# Nanobody substitutions against a STAS/SEC14 domain-containing protein

Target, a STAS/SEC14 domain-containing protein from a Bacteroidales bacterium: METIFENDVAKLTYEEELKVLTITWTNKKMTFEEYQMPFKLALEFMTKKPVINYISDIRNQGIVSPDYRKWLQETALPEAAKAGLKRVVGVASVNVFKQYYINNVFQSAKKFGIPFKMFNNIEDAKKWFREFEK

Starting nanobody, numbered sequentially along its chain: QVQLQESGGGLVQAGGSLRLSCAASGSIRSIEYTGWYRQAPGKQRELLASIFADGVIKYADSVKDRFTISRDNAKNTVYLQINSLKPEDTAVYYCNSLIDDDGRWLNEYWGQGTQVTVSS

Predicted structure:
């Protein structure tokens, strides 16, 4: 597992065997630039290494402002799809608001043929990715 | 700063109707979610109906044929129409909203509650 970026807001890691990028969010309230930074670094990394799977781990994150969500849906996600992203996973605690919010954000991935699924832990997310390797 | 105020409760005969209001005031950039809850004495608070900023509406099965949630965005107000009321609907009714008031995260707010009492 390679750590590409880490600060007090987020950690971006890569695991080559599953070609997965993971953003692990902290509980720290963030600016729009701080929100965008790990996504921009992930998109840059995708030009250098094969990436087909993405995990967003929001177990500790608050629900971001609609402007952040809109940027993700209209800018970051389309760019990731163009760069070869095949699957998206959200990892969240059992929380009705987070599950609704994340489902809403990542349902737009369907426009690009990218399946989205929610889990409450990283291990089950990775099991799901492995199903596509067979 | 941000406050939620419920209104519209009261005493009503079984079979009657009430319209509850949840008005938000203060520094509001957007209201992303409002849920109506109720709590009867000795019972847990239960979710009845939800409305999201994109217009998605969800109801608890126990009330979906009798209750209707709606909103007026110009007034920052969410309504709950409660029809065909039964004595078991007697409870304090609360609204709960997730509000973007600072442009970064949504904050959770609760109203103080409004009493609904249904007589037989």
């Amino acid at each position: 597992m390679e750590t590409i970026f880490e600060n007090d807001v987020a950690k971006l890691t890569y695991e080559e065997e599953l070609k997965v990028l993971t953003i692990t969010w902290t509980n720290k309230k963030m600016t729009f630039e701080e929100y965008q930074m790990p996504f921009k670094l992930a998109l840059e990394f995708m030009t250098k290494k094969p990436v087909i799977n993405y995990i967003s781990d929001i177990r500790n994150q608050g629900i971001v402002s609609p402007d952040y969500r809109k940027w993700l849906q209209e800018t970051a996600l389309p760019e990731a799809a163009k760069a070869g992203l095949k699957r998206v996973v959200g990892v969240a605690s059992v929380n009705v608001f987070k599950q609704y919010y994340i489902n809403n954000v990542f349902q737009s991935a369907k426009k690009f043929g990218i399946p989205f699924k929610m889990f409450n832990n990283i291990e089950d997310a990775k099991k799901w990715f492995r199903e596509f390797e067979k | 700063q941000v406050q939620l105020q419920e209104s519209g409760g009261g005493l009503v005969q079984a079979g009657g109707s009430l319209r509850l209001s949840c008005a938000a005031s203060g520094s509001i950039r957007s209201i992303e979610y409002t849920g109506w809850y109720r709590q009867a004495p000795g019972k847990q608070r239960e979710l009845l109906a939800s409305i999201f900023a994109d217009g998605v509406i969800k109801y608890a099965d126990s009330v979906k044929d009798r209750f209707t949630i709606s909103r007026d965005n110009a007034k920052n107000t969410v309504y709950l129409q409660i029809n065909s009321l039964k004595p078991e609907d007697t409870a304090v009714y609360y609204c709960n909203s997730l509000i973007d008031d600072d442009g970064r995260w949504l904050n959770e707010y609760w109203g103080q509650g409004t009493q609904v009492t249904v007589s037989s």

All structures and outcomes described here were predicted by computation, and none was tested experimentally.

## Candidate 1: Tyr33→Val, Phe52→Tyr, Trp105→Leu, Asn107→Ser

Predicted affinity rose over the starting nanobody, and this candidate became the working design. In CDR1, Val33 kept the old tyrosine's contact with target Phe97 and added Tyr101. In CDR2, Phe52 had packed against target Tyr100, whereas Tyr52 also reached Phe97 and Tyr101. A smaller residue at 33 may have let these helical aromatics settle closer.

In CDR3, Leu105 gave up tryptophan's contacts with target Asn27 and Lys28, kept Lys29 and Gly62, and gained Val64. Position 107 made no lasting contact before or after. The individual contributions could not be separated.

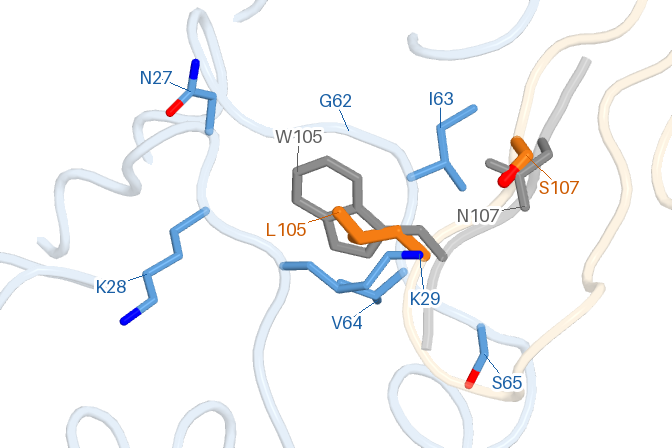
Trp105→Leu and Asn107→Ser with target Lys29, Gly62 and Val64; close-ups show old side chains in gray, new ones in orange and target residues in blue. Throughout, dashed lines are the polar contacts of just the one model drawn; the discussion ignores those that don't recur across predictions.

## Candidate 2: Tyr52→Leu, Val56→Asp, Arg104→Ile

The modelled interaction got stronger, and these substitutions joined the earlier ones in the working design. Leu52 stayed against target Tyr100 and Tyr101, exchanging Phe97 for Asn104. Asp56 replaced valine's packing on target Tyr100 with hydrogen bonds, while the binder's Asp54 lost its bond to that residue.

In CDR3, Ile104 preserved arginine's packing against target Lys29 and Tyr68 and its backbone hydrogen bond with Ser65. Removing a positive charge beside a lysine may have helped, as may the new polar contacts in CDR2.

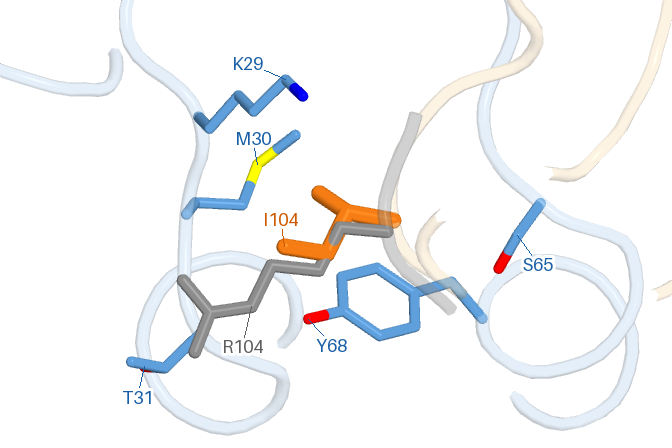
Arg104→Ile with target Lys29, Ser65 and Tyr68.

## Candidate 3: Val33→Tyr, Thr34→Met, Asp56→Arg, Lys58→Tyr

The predicted effect was strongly negative. Tyr33 touched target Phe97 but no longer Tyr101, and Met34 lost threonine's marginal contact with Phe97. Arg56 gave up the hydrogen bonds to target Tyr100 and only grazed Asn104 and Gln107, while Tyr58 scarcely met Tyr100. Packing by the binder's Leu47 and Ser50 also disappeared, suggesting a looser fit around the aromatic patch. The working design was kept.

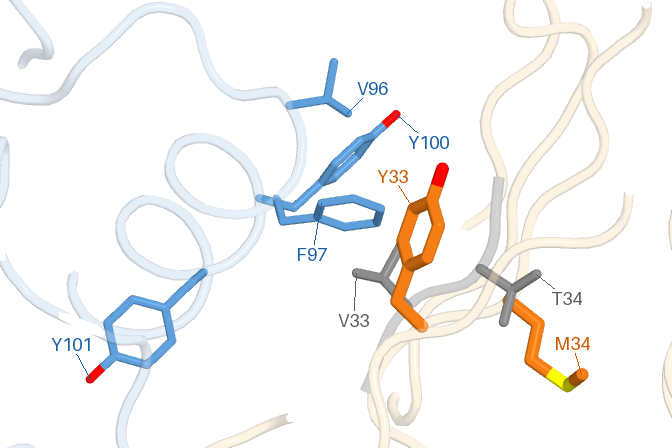
Val33→Tyr and Thr34→Met with target Phe97, Tyr100 and Tyr101.

## Candidate 4: Asp56→Asn, Leu98→Glu, Asp100→Asn, Gly103→Pro

Predicted affinity fell sharply, and the binder could not be placed reliably. In the working design, CDR3's Leu98 lay against target Phe97, Lys98 and Tyr101, where partly burying a glutamate could be costly. Gly103 had formed a backbone hydrogen bond with target Ser65, and proline might have distorted that stretch. The milder substitutions neutralized aspartates that had met target Tyr100 (from 56) and Pro66 (from 100).

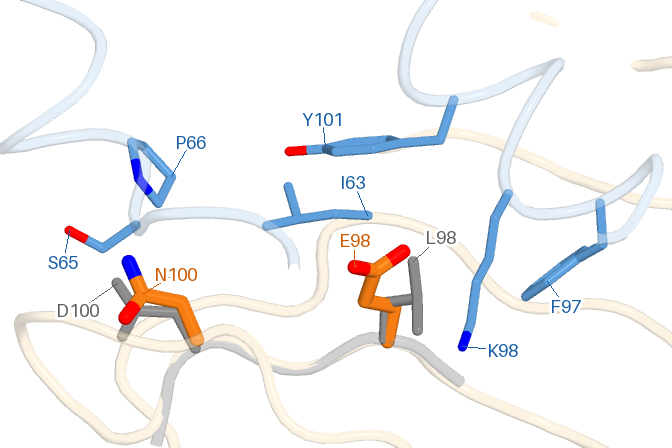
Leu98→Glu and Asp100→Asn laid onto the earlier design's pose, with target Pro66, Phe97, Lys98 and Tyr101.

## Candidate 5: Glu32→Asp, Asn96→Arg, Leu106→Val

This set made the modelled interaction much weaker. In CDR1, Asp32 retained the salt bridge to target Arg69 but lost glutamate's packing against Pro66 and Tyr101 and its hydrogen bond to Tyr101. In CDR3, Val106 still engaged target Ile63 but also fell short of Tyr101. Arg96 touched target Phe97, as asparagine had. Side-chain reach may therefore have mattered, although the added charge at 96 could also have contributed.

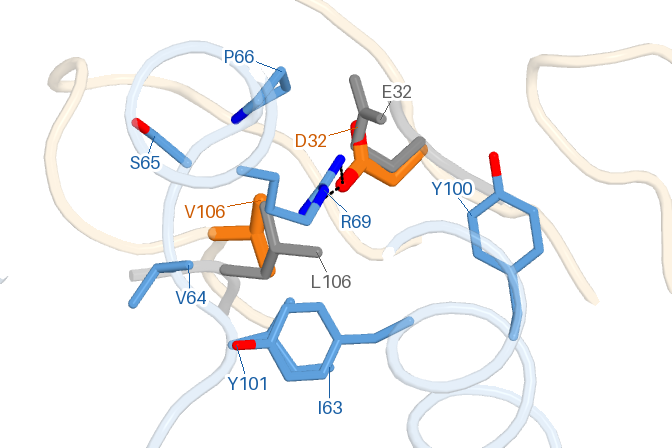
Leu106→Val and Glu32→Asp with target Ile63, Pro66, Arg69 and Tyr101.

## Candidate 6: Gly35→Arg, Leu52→Ala, Ile104→Val

A large fall in predicted affinity followed. Arg35 packed against target Val96 and Phe97, where CDR1's glycine had made little contact. However, Ala52 kept only target Tyr100, and Val104 lost target Tyr68. The binder's Glu32 and Val33 also parted from target Tyr101. The new arginine contacts apparently did not offset the thinner packing elsewhere, and its bulk may itself have disturbed the fit.

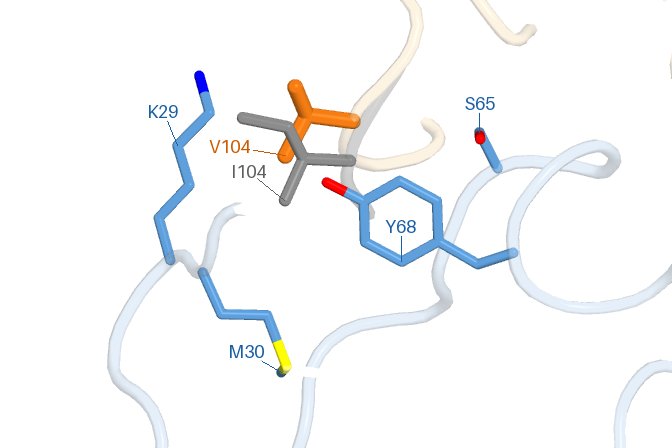
Ile104→Val with target Lys29, Ser65 and Tyr68.

## Candidate 7: Ser50→Arg, Leu52→Thr, Gly103→Asn, Leu105→Ser

The modelled interaction weakened greatly, leaving no dependable binding geometry. CDR2's small Ser50 had fitted against target Phe97 and Tyr100, where arginine might not have had room. Thr52 and Ser105 offered less nonpolar surface than the leucines, which had met the aromatic patch and target Gln61 and Val64, respectively. Asn103 replaced the flexible glycine beside target Ser65.

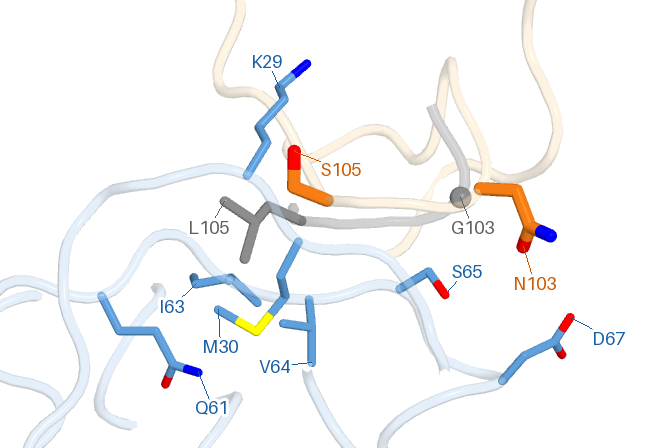
Leu105→Ser and Gly103→Asn with target Gln61, Val64 and Ser65.

## Candidate 8: Gly35→Arg, Asp56→Gln, Gly103→Leu, Leu105→Ile

Predicted affinity dropped steeply. Without a trustworthy pose, only the old contacts offered clues. Arg35 and Leu103 added bulk where glycines had approached target Phe97 and Ser65, possibly crowding both sites. Gln56 lengthened and neutralized a hydrogen-bonding partner of target Tyr100, and Ile105 altered the branching next to target Val64.

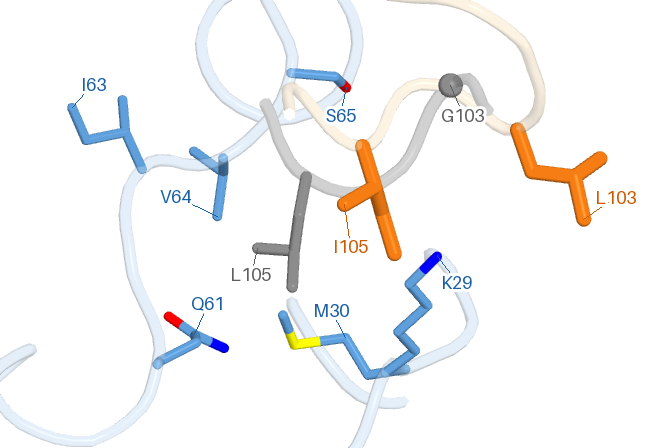
Leu105→Ile and Gly103→Leu laid onto the earlier design's pose, with target Gln61, Val64 and Ser65.

## Candidate 9: Ile57→Lys, Asp100→Glu, Leu106→Phe

The predicted effect was heavily negative, and the binder's position became uncertain. Leu106 had paired its backbone with target Ile63 while packing against Ile63 and Tyr101, so a rigid ring may have fitted poorly there. Glu100 lengthened the side chain facing target Pro66. CDR2's Ile57 had made a backbone hydrogen bond with target Tyr100, which lysine could in principle have kept.

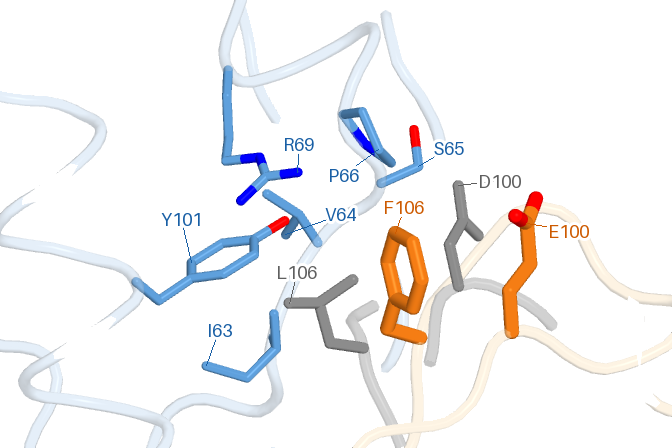
Leu106→Phe and Asp100→Glu with target Ile63, Pro66 and Tyr101.

## Candidate 10: Val33→Tyr, Leu52→Tyr, Ile104→Arg

Returning to these earlier residues made the modelled interaction far weaker. The binder shifted on the target. Tyr33 and Tyr52 both lacked their predecessors' contact with target Tyr101, and Tyr52 also lost Asn104. Arg104 kept the backbone bond with target Ser65 but left Tyr68. Tyr52 and Arg104 had both been present in candidate 1, which cast suspicion on Tyr33, perhaps through crowding beside the other tyrosine.

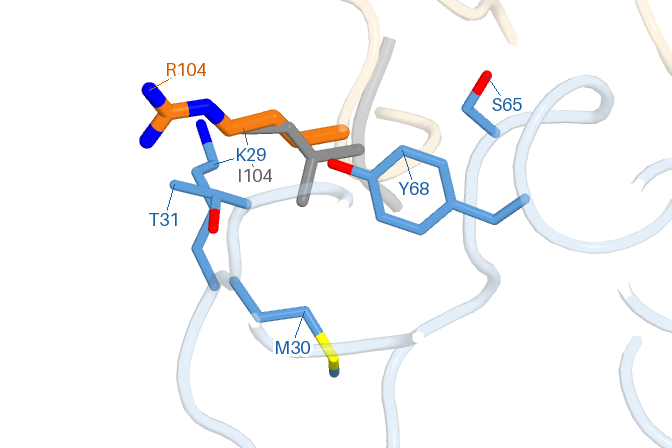
Ile104→Arg with target Lys29, Ser65 and Tyr68.

## Candidate 11: Lys58→Tyr, Asn96→Asp, Leu98→Trp, Leu105→Ile

Predicted affinity fell a long way, and no credible complex emerged. Asp96 put a charge where CDR3's asparagine had packed against target Phe97. Trp98 may have overfilled leucine's place among target Phe97, Lys98 and Tyr101. The other substitutions changed residues that had touched target Tyr100 (from 58) and Gln61 and Val64 (from 105), so no single cause could be assigned.

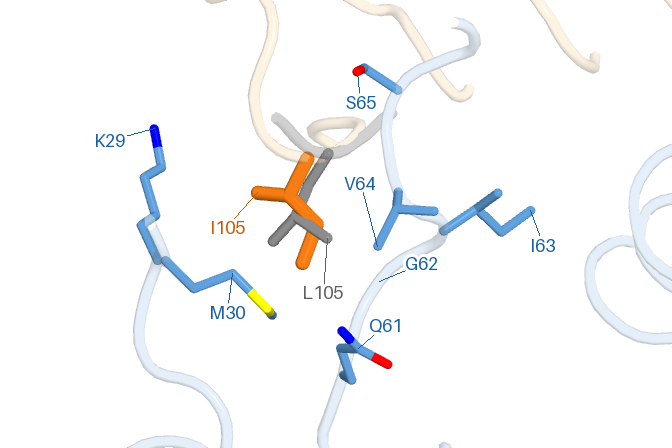
Leu105→Ile with target Gln61, Ile63 and Val64.

## Candidate 12: Asp102→Trp, Gly103→Leu, Ile104→Leu

Together these CDR3 substitutions had a large negative predicted effect, with no reliable placement of the binder. Tryptophan could not reproduce Asp102's salt bridge to target Lys29. Leu103 and Leu104 changed neighbouring residues that had both made backbone hydrogen bonds with target Ser65. Losing the charge pair and the glycine's flexibility may have unsettled the loop.

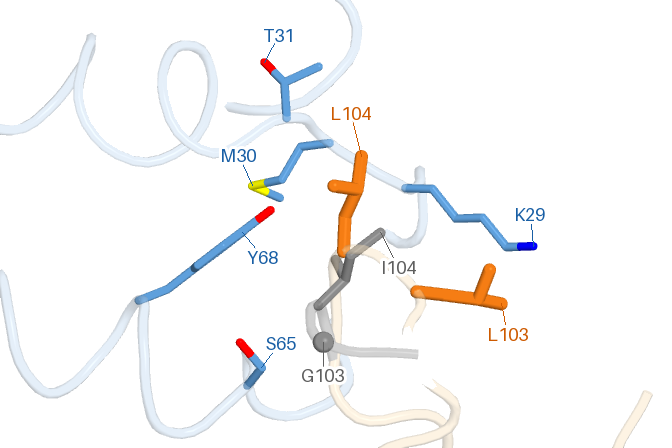
Ile104→Leu and Gly103→Leu with target Lys29, Ser65 and Tyr68.

## Candidate 13: Leu98→Glu, Asp100→Ile, Leu105→Ile

The modelled interaction became much weaker, and the pose was unresolved. As in candidate 4, glutamate replaced the leucine against target Phe97 and Tyr101; the nearby target Lys98 was apparently not enough to make that charge useful. The isoleucines brought branching close to the backbone beside target Pro66 (at 100) and Val64 (at 105), which may also have strained CDR3.

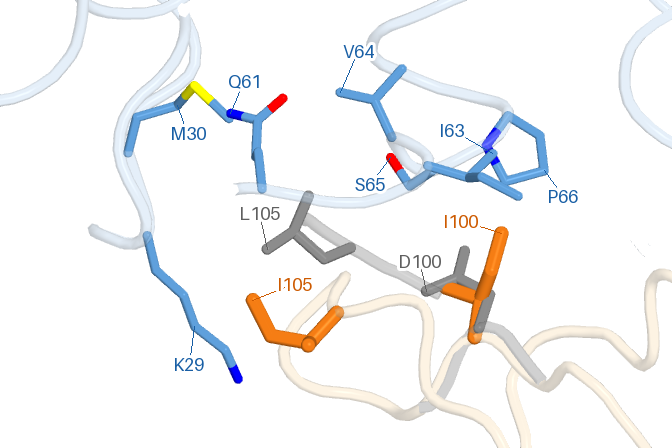
Leu105→Ile and Asp100→Ile laid onto the earlier design's pose, with target Gln61, Val64 and Pro66.

## Candidate 14: Arg29→Leu, Leu52→Val, Leu98→Ile, Asp100→Ser

Here predicted affinity fell markedly, with no convincing arrangement of the chains. Leucine removed the charge that CDR1's Arg29 had used in a salt bridge to target Asp67. Val52 and Ile98 remained hydrophobic, but their shapes may have suited target Tyr101 less well than the leucines had. Ser100 shortened the residue against target Pro66.

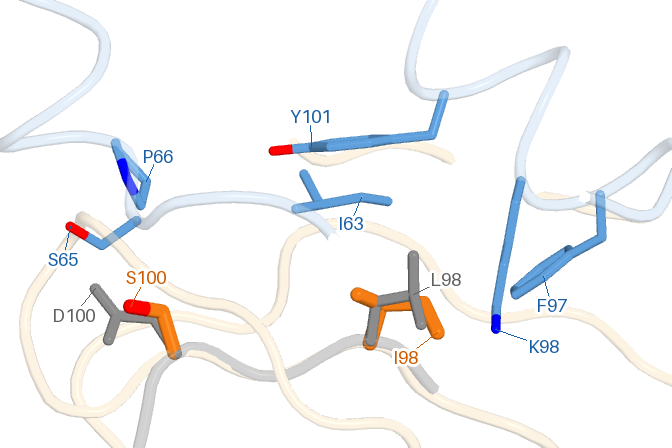
Leu98→Ile and Asp100→Ser laid onto the earlier design's pose, with target Pro66, Phe97 and Tyr101.

## Candidate 15: Leu52→Phe, Asp56→Val, Leu105→Trp

Restoring these starting residues had a strongly negative predicted effect. Trp105 spread beyond leucine's contacts with target Gln61 and Val64 to Gly62 and the stretch from Asn27 to Met30. Phe52 exchanged target Asn104 for Phe97, and Val56 packed against target Tyr100 without aspartate's hydrogen bonds. The binder's Val33 lost target Tyr101, and its Ser50 lost Tyr100. Broader contact at 105 apparently could not make up for a poorer fit at the aromatic patch.

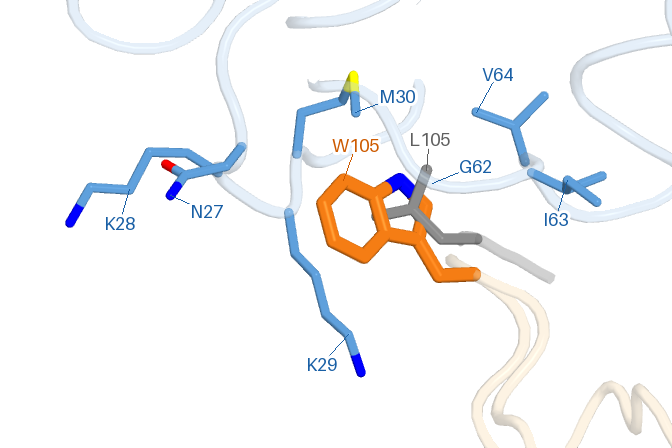
Leu105→Trp with target Asn27, Lys28, Lys29, Met30, Gly62 and Val64.

## Candidate 16: Ser50→Leu, Leu52→Asn, Asp100→His, Leu105→Gln

Predicted affinity declined severely, and the binder had no well-defined position. Asn52 and Gln105 put polar amides where leucines had packed against target Tyr100 and Tyr101, and against Val64, respectively. Leu50 and His100 enlarged residues lying against target Phe97 and Pro66. Lost hydrophobic packing and crowding were both plausible causes.

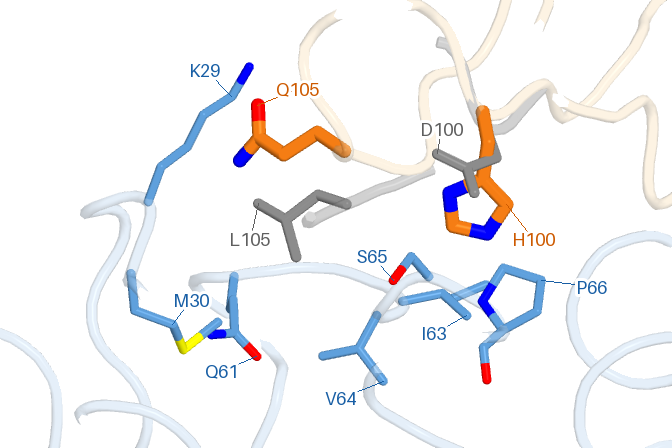
Leu105→Gln and Asp100→His laid onto the earlier design's pose, with target Gln61, Val64 and Pro66.

## Candidate 17: Leu52→Tyr, Ile57→Thr, Lys58→Tyr

Predicted affinity was essentially unchanged, and the working design was retained. Tyr52 matched leucine's contacts with target Tyr100, Tyr101 and Asn104, while Tyr58 packed against Tyr100 as lysine had. Thr57 lost its backbone hydrogen bond with target Tyr100, and the binder's Asp56 lost part of its bonding there, but its Glu108 gained packing against target Lys98. This side of CDR2 thus seemed to tolerate aromatic residues, at least with Val33 in place.

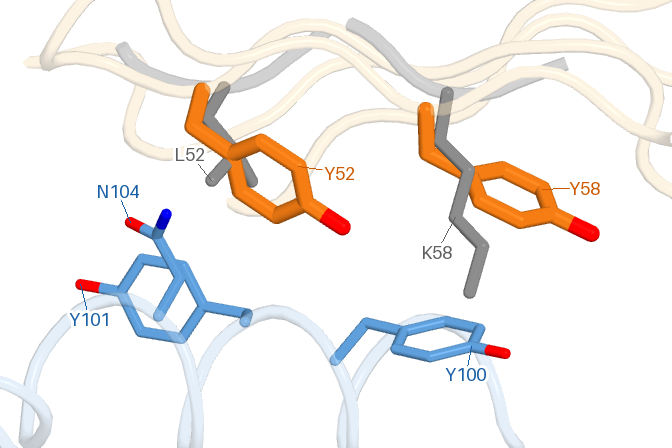
Leu52→Tyr and Lys58→Tyr with target Tyr100, Tyr101 and Asn104.

## Candidate 18: Glu32→Tyr, Val33→Tyr, Leu52→Val

The modelled interaction weakened drastically, and no pose could be trusted. Tyr32 could not replace glutamate's salt bridge to target Arg69. Tyr33 restored bulk beside target Phe97, and Val52 shortened a side chain that had reached target Tyr100, Tyr101 and Asn104. Each substitution could have disturbed the packing around Tyr101.

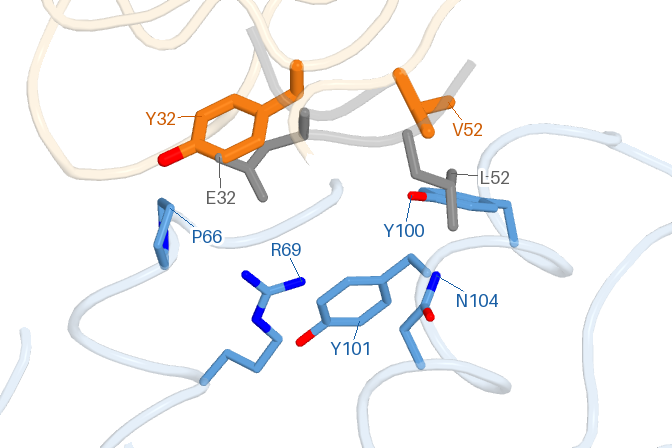
Glu32→Tyr and Leu52→Val with target Pro66, Arg69, Tyr100 and Tyr101.

## The final design

Candidate 2 was the best overall, with a much stronger modelled interaction than the starting nanobody and an interface predicted with moderate confidence. It carried Tyr33→Val, Phe52→Leu, Val56→Asp, Arg104→Ile, Trp105→Leu and Asn107→Ser.

Final sequence: QVQLQESGGGLVQAGGSLRLSCAASGSIRSIEVTGWYRQAPGKQRELLASILADGDIKYADSVKDRFTISRDNAKNTVYLQINSLKPEDTAVYYCNSLIDDDGILLSEYWGQGTQVTVSS

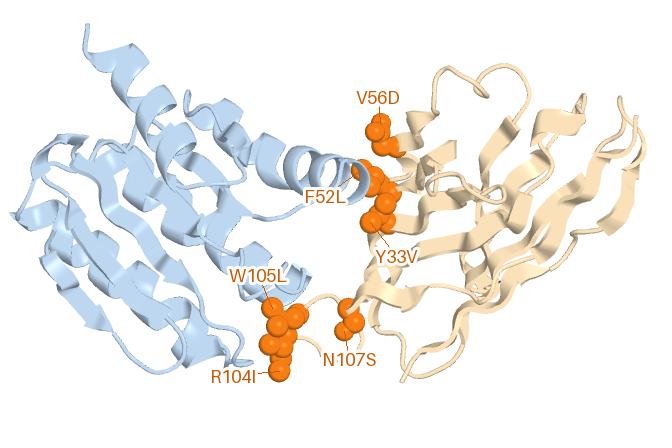
The whole final complex, with the target in pale blue, the binder in pale orange and side chains that differ from the start as orange spheres.

## What the target wants from a binder

Because substitutions always came in groups, preferences at single positions remained inferences. At target Phe97, Tyr100 and Tyr101, the predictions favored close packing by modest side chains: the binder's Val33, Ser50, Leu98 and Leu106, with leucine or tyrosine at 52. Asp56 supplied hydrogen bonds to target Tyr100.

Along the target's Gln61–Ser65 loop, they favored backbone pairing by CDR3, with glycine at 103, isoleucine at 104 and leucine at 105. Around the edges, the favored design paired binder Arg29, Glu32, Asp102 and Glu108 with target Asp67, Arg69, Lys29 and Lys98, respectively. Glu32 was also long enough to reach target Tyr101.

The predictions disfavored combinations that restored tyrosine at 33, added bulk at 35, 50 or 103, replaced Leu98, removed the salt bridges of Arg29, Glu32 or Asp102, or shortened side chains that reached target Tyr101.